Q: Which surface of the target does this nanobody cover? The target is the archaeal ribosome-associated translation inhibitor RaiA.

Target sequence: MTIELGGSITLVGFKERDPAELVVVKKLVGAYARKITDASSGFEGLTVSMKPVHKQGDSEKFEVHAKVLLAGKPQVSEVTDRNLFVALDSALKKLTASLA

Starting nanobody: EVQLVESGGGLVQPGGSLTLSCAASGFTISDYDMAWYRQAPGKKRELVAGIFSVGVAIYMDSVKGRFTISRDNAKNSVYLQMNSLRAEDTAVYYCATRLTYDGPGYSGPYDPDLWGQGTLVTVSS

Co-folded model of the target and the binder:
């Protein structure tokens, strides 16, 4: 299940989230995409994937993967957290830190 | 010395407004997520609003539409505009951030390790 945001930005696994959550998700992804394109050349795409995960007896967590393609070279990050926005921001922040 | 200093608290009538300020010193806020928390007497400290370093804000449901968090990186400050105040907003308000990035498990505005001293907001008739 994918959402295309334009500018070669793709969200995977977010389609069933609450509309209010999606507004924040799109703002975070968009802000980091702008930061990446301002700081680099050769931006070809950003894909953010989310999967709910939990173990028996545990609260639901969100596993977020971020992948950017710069001049044909991928960089990836992964964060799991109980808060969706934290997992997302952390994955994107970790990804952008690896590009410096 | 690294610190956060809140100001702007006071006594206000229901329906009134206040602006809280948080001045950071000893570090530059531009790369940090910032937050406002509050603690009413006998209650646990709770997140009111957060603002990620990239400028995106989040709010607890009970303050959405009434409170606005903002950052001014040039002044090294964070603000909380509080409108349409209610008695249940009475609390000590704290500015907070997390200075450490410990790899996996970065928590943004949800896991602060630096706190201000707090500023009291009282909403009373």
């Amino acid at each position: 299940m994918t959402i295309e945001l334009g500018g070669s930005i793709t969200l995977v696994g977010f389609k069933e989230r609450d509309p209010a959550e999606l507004v924040v998700v799109k703002k975070l992804v968009g802000a980091y995409a702008r930061k990446i394109t301002d700081a680099s050349s050769g931006f070809e795409g950003l894909t953010v994937s989310m999967k709910p995960v939990h173990k028996q007896g545990d609260s639901e967590k969100f596993e977020v993967h971020a992948k950017v393609l710069l001049a044909g070279k991928p960089q990836v990050s992964e964060v799991t957290d109980r808060n969706l926005f934290v997992a997302l921001d952390s994955a994107l922040k970790k990804l952008t830190a690896s590009l410096a | 010395e690294v610190q956060l200093v809140e100001s702007g608290g006071g006594l206000v009538q229901p329906g009134g407004s206040l602006t809280l300020s948080c001045a950071a010193s000893g570090f530059t806020i531009s790369d940090y997520d910032m937050a406002w928390y509050r603690q009413a007497p006998g209650k646990k400290r709770e997140l009111v609003a957060g603002i990620f370093s990239v400028g995106v804000a989040i709010y607890m449901d009970s303050v959405k539409g009434r409170f606005t968090i903002s950052r001014d990186n040039a002044k090294n400050s964070v603000y909380l505009q509080m409108n349409s105040l209610r008695a249940e907003d009475t609390a000590v308000y704290y500015c907070a951030t997390r200075l450490t990035y410990d790899g996996p498990g970065y928590s943004g505005p949800y896991d602060p390790d630096l706190w201000g001293q707090g500023t009291l907001v009282t909403v009373s008739s």

A: It covers a mostly helical face. Numbering sequentially along each chain, the binder's CDR2 loop lays Phe52, Val54, Val56 and Ile58 over a largely hydrophobic patch that includes target Val24, Leu28, Ala31, Tyr32 and Phe85. CDR1 meets target Asp89 and Lys93, while CDR3 reaches target Asn83, Val86, Ser90 and Lys93. All structures and binding outcomes here are computer predictions, not measurements.

Q: Call the best binder so far the template. Does mutating it with Pro104Gln, Tyr106Met and Tyr110Ile hurt binding?

A: Yes, predicted binding suffers, so the template stays. Gln104 gains a backbone hydrogen bond to target Lys94, but Met106 loses the tyrosine's hydrogen bonds to target Ser90 and Lys93, and Ile110 only grazes target Val86. The losses probably outweigh the gain.

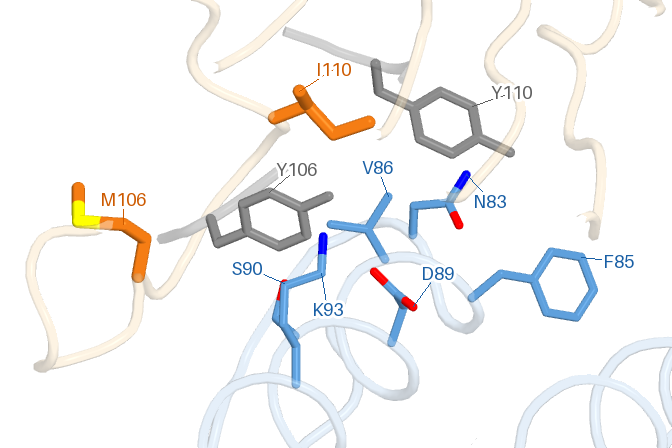
Tyr106Met and Tyr110Ile near target Asn83, Val86, Ser90 and Lys93, with old side chains gray, new ones orange and target residues blue. These views use one predicted model apiece and draw its polar contacts as dashes; the text counts only contacts that most of the models share.

Q: Do Ser53Arg, Ile58Tyr and Ser107Tyr reduce affinity?

A: Yes, predicted affinity drops sharply, with no reliable placement of the binder. Ile58 rests against target Val24 and Phe85 in the template, and both serines skim the surface. Three larger side chains may crowd the interface.

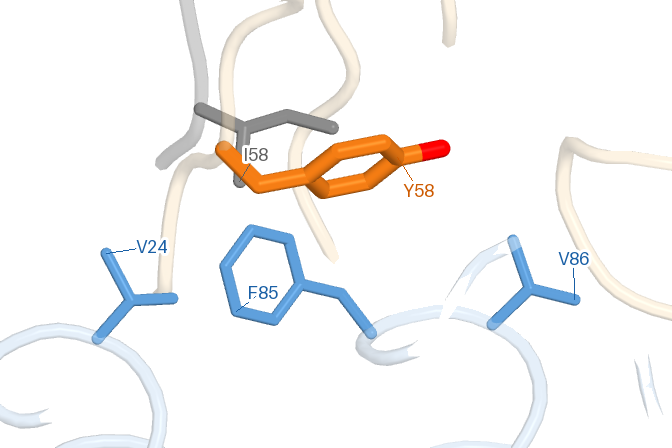
Ile58Tyr beside target Val24, Phe85 and Val86.

Q: Is combining Phe52Asn, Tyr101Phe and Tyr106His beneficial, detrimental or neutral?

A: Strongly detrimental in the prediction, and the new contacts are uncertain. A small, polar asparagine probably cannot replace the Phe52 ring against target Leu28, Phe85 and Asp89, though changing both tyrosines near target Lys93 may also matter.

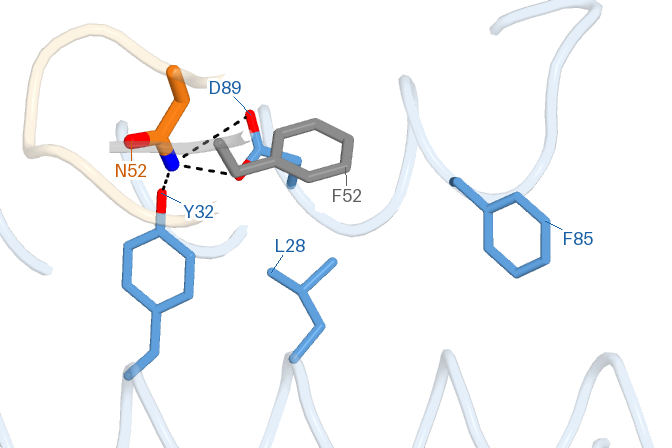
Phe52Asn among target Leu28, Tyr32, Phe85 and Asp89.

Q: How does predicted affinity change with Ser53Tyr and Gly108Glu?

A: It falls steeply, and no convincing complex emerges. Ser53 originally brushes target Tyr32 and Lys93, and Gly108 brushes target Val86. Either site may lack room for more bulk.

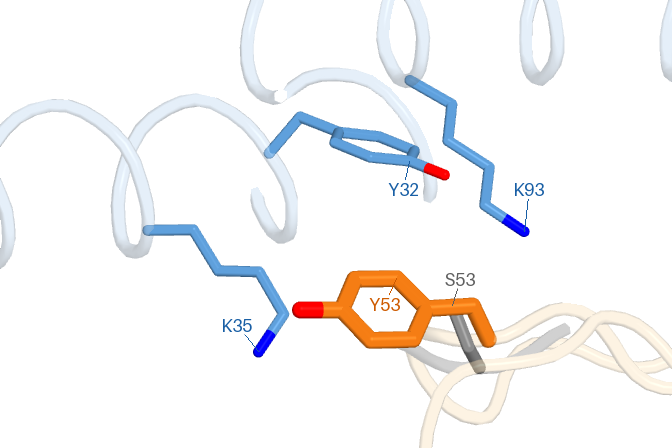
Ser53Tyr near target Tyr32, Lys35 and Lys93.

Q: Up, down or flat: where does binding go with Asp31Asn, Asp33Asn and Asp102Tyr?

A: Up, as modelled, and this mutant becomes the template. Binder Asp33 forms a salt bridge with target Lys93 but sits near the negative target Asp89. Neutral Asn33 trades that arrangement for a hydrogen bond to Asp89. Position 31 goes from light contact to a backbone hydrogen bond with Lys93, while position 102 makes no lasting contact either way. Relief of charge repulsion is plausible, but no mutation is tested alone.

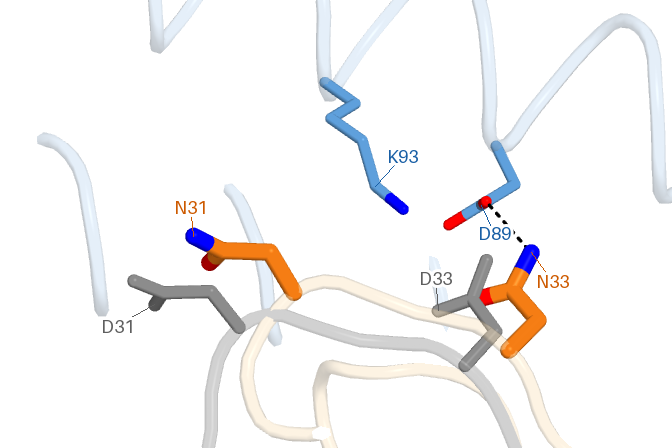
Asp33Asn and Asp31Asn beside target Asp89 and Lys93.

Q: What is the expected outcome of Val54Asn with Tyr110Asp?

A: Probably much weaker binding, with the binder's position unresolved. The template's Val54 lies against target Ala31 and Tyr32, and its Tyr110 against target Val86. Polar or charged replacements likely suit these greasy surfaces poorly.

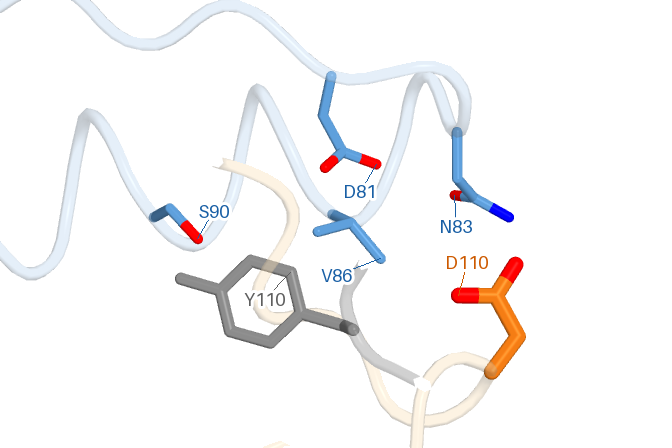
Tyr110Asp, overlaid on the template's pose, near target Asp81, Asn83, Val86 and Ser90.

Q: Do Val54Ile and Tyr110Pro hurt binding?

A: Yes, computed binding weakens. Ile54 keeps the contacts with target Ala31 and Tyr32, whereas Pro110 loses hold of target Val86. That makes the missing tyrosine the likelier cause.

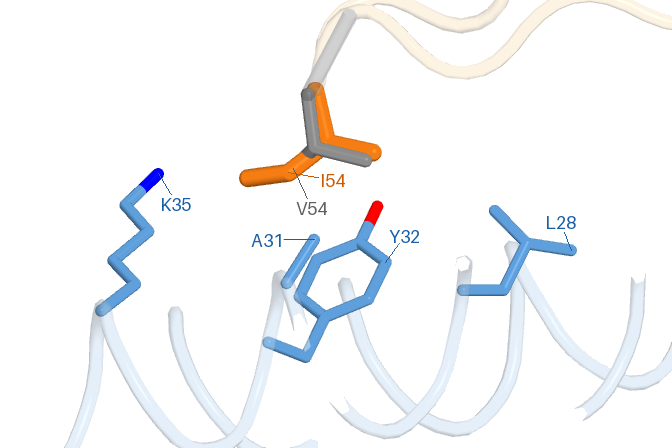
Val54Ile beside target Leu28, Ala31, Tyr32 and Lys35.

Q: Do Asn33Asp and Gly108Phe reduce affinity?

A: Yes, greatly, in a prediction that yields no dependable structure. A negative charge replaces the hydrogen-bond donor beside target Asp89. The starting binder docks with Asp33, however, so replacing Gly108 may add harm, perhaps by reshaping CDR3, since that glycine makes no steady contact in the template.

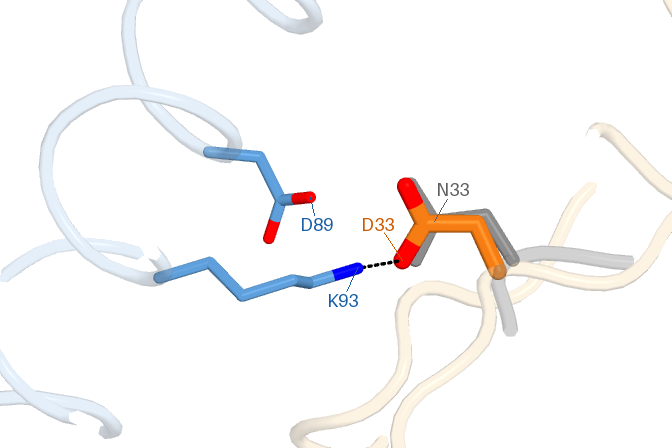
Asn33Asp beside target Asp89 and Lys93.

Q: Which label fits Asn33Asp with Pro104Gly: beneficial, detrimental or neutral?

A: Detrimental to predicted binding. Asp33 regains the salt bridge to target Lys93 but again faces target Asp89. Binder Asn31 loses its backbone hydrogen bond, and Gly104 only skims target Lys94, where proline fits closely. The salt bridge apparently cannot cover these costs.

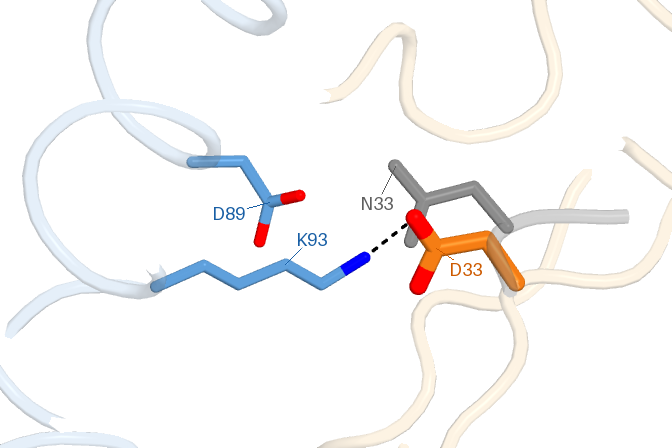
Asn33Asp with target Asp89 and Lys93.

Q: Describe the change in predicted affinity from Asn33Glu and Tyr101Asp.

A: It plunges, leaving no trustworthy docking. The template's Asn33 bonds to target Asp89 and its Tyr101 leans on target Lys93. Two added acids in this area may be repelled by Asp89.

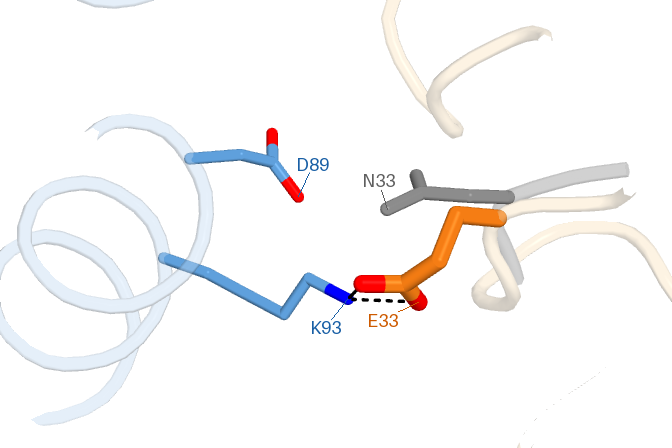
Asn33Glu near target Asp89 and Lys93.

Q: Is binding up, down or flat with Asn31Ser, Asn33Val and Ile58Arg?

A: Far down, by prediction, with no clear binding geometry. Valine's side chain cannot hydrogen-bond to target Asp89, and arginine brings charge to the hydrophobic target Val24. Position 31's bond to target Lys93 may also suffer.

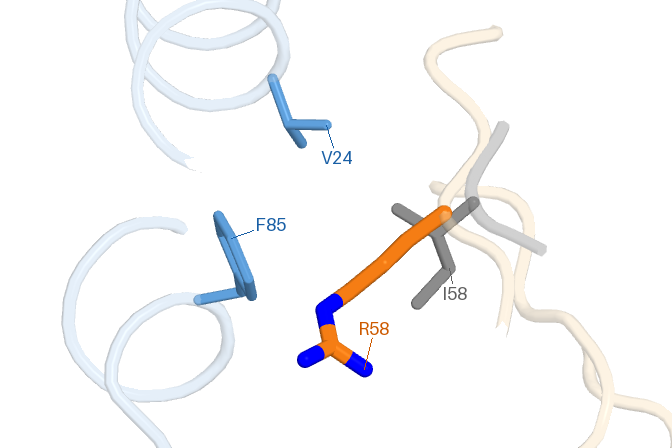
Ile58Arg beside target Val24 and Phe85.

Q: What should we expect from Ser53Ala, Val54Arg and Pro109Arg?

A: Probably greatly diminished binding, and the mutant finds no settled position. Ser53 and Pro109 have little or no target contact in the template, so suspicion falls on a long, charged arginine replacing Val54 against target Ala31 and Tyr32.

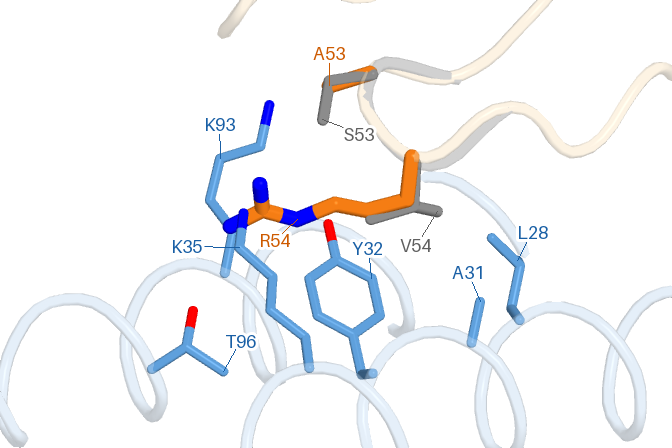
Val54Arg and Ser53Ala, overlaid on the template's pose, near target Ala31, Tyr32, Lys35 and Lys93.

Q: Do Ala57Gly and Tyr101Gly hurt binding?

A: No, they are predicted to help, and both enter the template. Tyr101's contact with target Lys93 disappears, and neither glycine steadily touches the target. The contacts do not explain this gain.

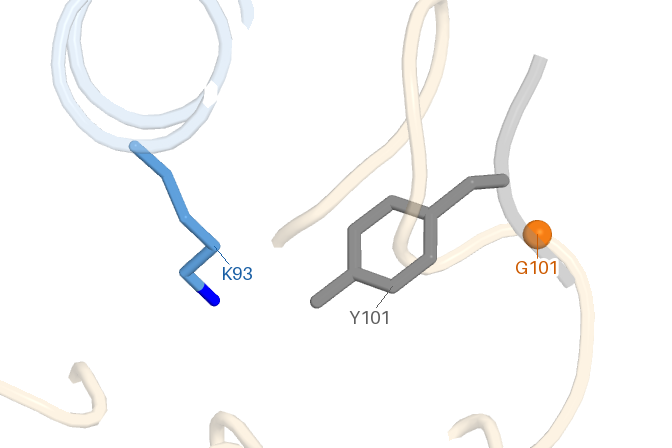
Tyr101Gly near target Lys93.

Q: Do Leu99Val and Pro109Ile reduce affinity?

A: No, they raise predicted affinity and are carried forward. Neither position holds the target before or after, but binder Ser107 now settles against target Val86. An indirect adjustment of CDR3 may be responsible.

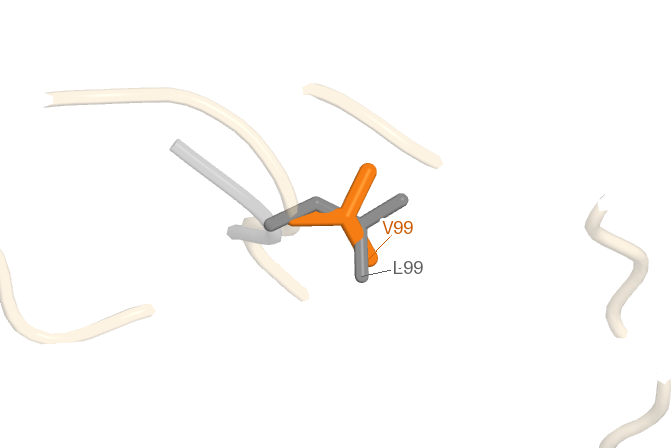
Leu99Val, with no target residue close enough to draw.

Q: Would you call Ile58Arg with Tyr110Leu beneficial, detrimental or neutral?

A: Highly detrimental, as computed. Arg58 still lies against target Val24 and Phe85, but its charge probably suits them poorly. Leu110 keeps the tyrosine's contact with target Asn83 and loses the one with target Val86.

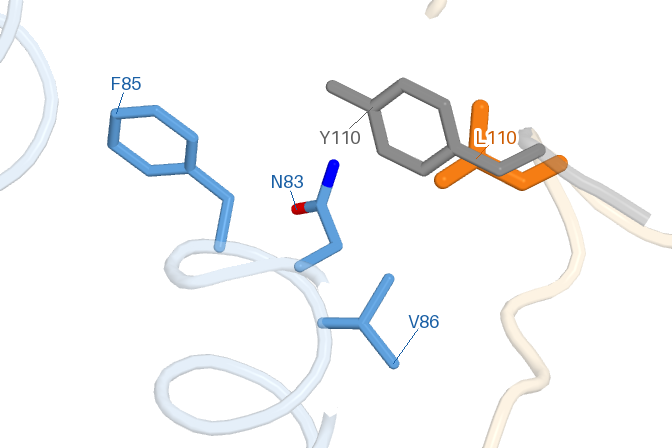
Tyr110Leu beside target Asn83, Phe85 and Val86.

Q: What happens to predicted affinity with Phe52Trp and Ser107Leu?

A: It falls a long way. Trp52 keeps target Leu28 and Asp89 and adds target Val24 and Phe85, Leu107 keeps target Val86, and binder Tyr110 also reaches Phe85. These contacts do not account for the loss, though the extra bulk might strain the fit.

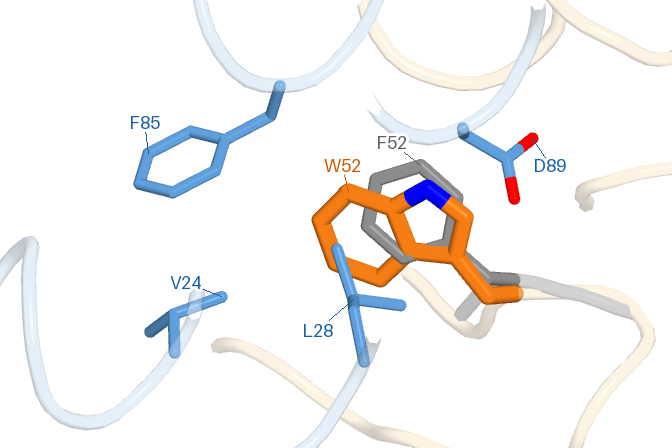
Phe52Trp among target Val24, Leu28, Phe85 and Asp89.

Q: Up, down or flat for Phe52Arg with Tyr110Asn?

A: Steeply down in the prediction, with no credible bound arrangement. Polar side chains replace the rings lying against target Leu28 and Val86, probably sacrificing hydrophobic contact in both CDR2 and CDR3.

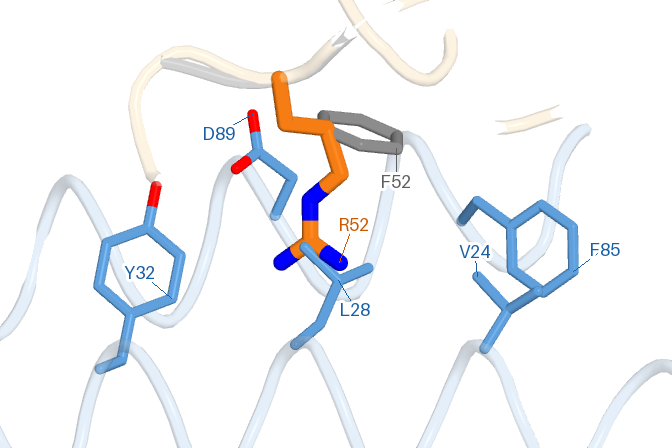
Phe52Arg, overlaid on the template's pose, near target Leu28, Phe85 and Asp89.

Q: Which design comes out best overall?

A: The template carrying Asp31Asn, Asp33Asn, Ala57Gly, Leu99Val, Tyr101Gly, Asp102Tyr and Pro109Ile. Its predicted binding is far better than the starting nanobody's, and its interface is modelled with confidence.

Final sequence: EVQLVESGGGLVQPGGSLTLSCAASGFTISNYNMAWYRQAPGKKRELVAGIFSVGVGIYMDSVKGRFTISRDNAKNSVYLQMNSLRAEDTAVYYCATRVTGYGPGYSGIYDPDLWGQGTLVTVSS

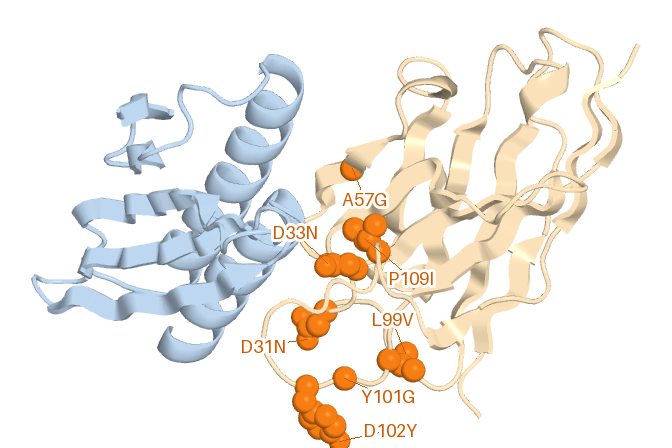
The final complex, with the target pale blue, the binder pale orange and side chains that differ from the start as orange spheres.

Q: What does this target want from a binder?

A: The predictions favor a hydrophobic CDR2, with Phe52 against target Leu28 and Asp89, Val54 against target Ala31 and Tyr32, Val56 against target Lys27 and Leu28, and Ile58 against target Val24 and Phe85. In CDR1 they favor neutral polar residues, with Asn33 hydrogen-bonding to target Asp89 and Asn31 making a backbone hydrogen bond to target Lys93.

In CDR3 they favor the aromatic Tyr110 over target Asn83 and Val86, supported by compact residues: Pro104 on target Val79, Gly105 bonding through the backbone to target Ser90, and Ser107 on target Val86.

They disfavor acids at binder position 33, polar or charged replacements at 52, 54 and 58, and losing Tyr110. Added bulk at 52, 53, 107 or 108 also fares poorly, even where it adds contacts. Because every mutant combines mutations, each preference at a single position remains an inference.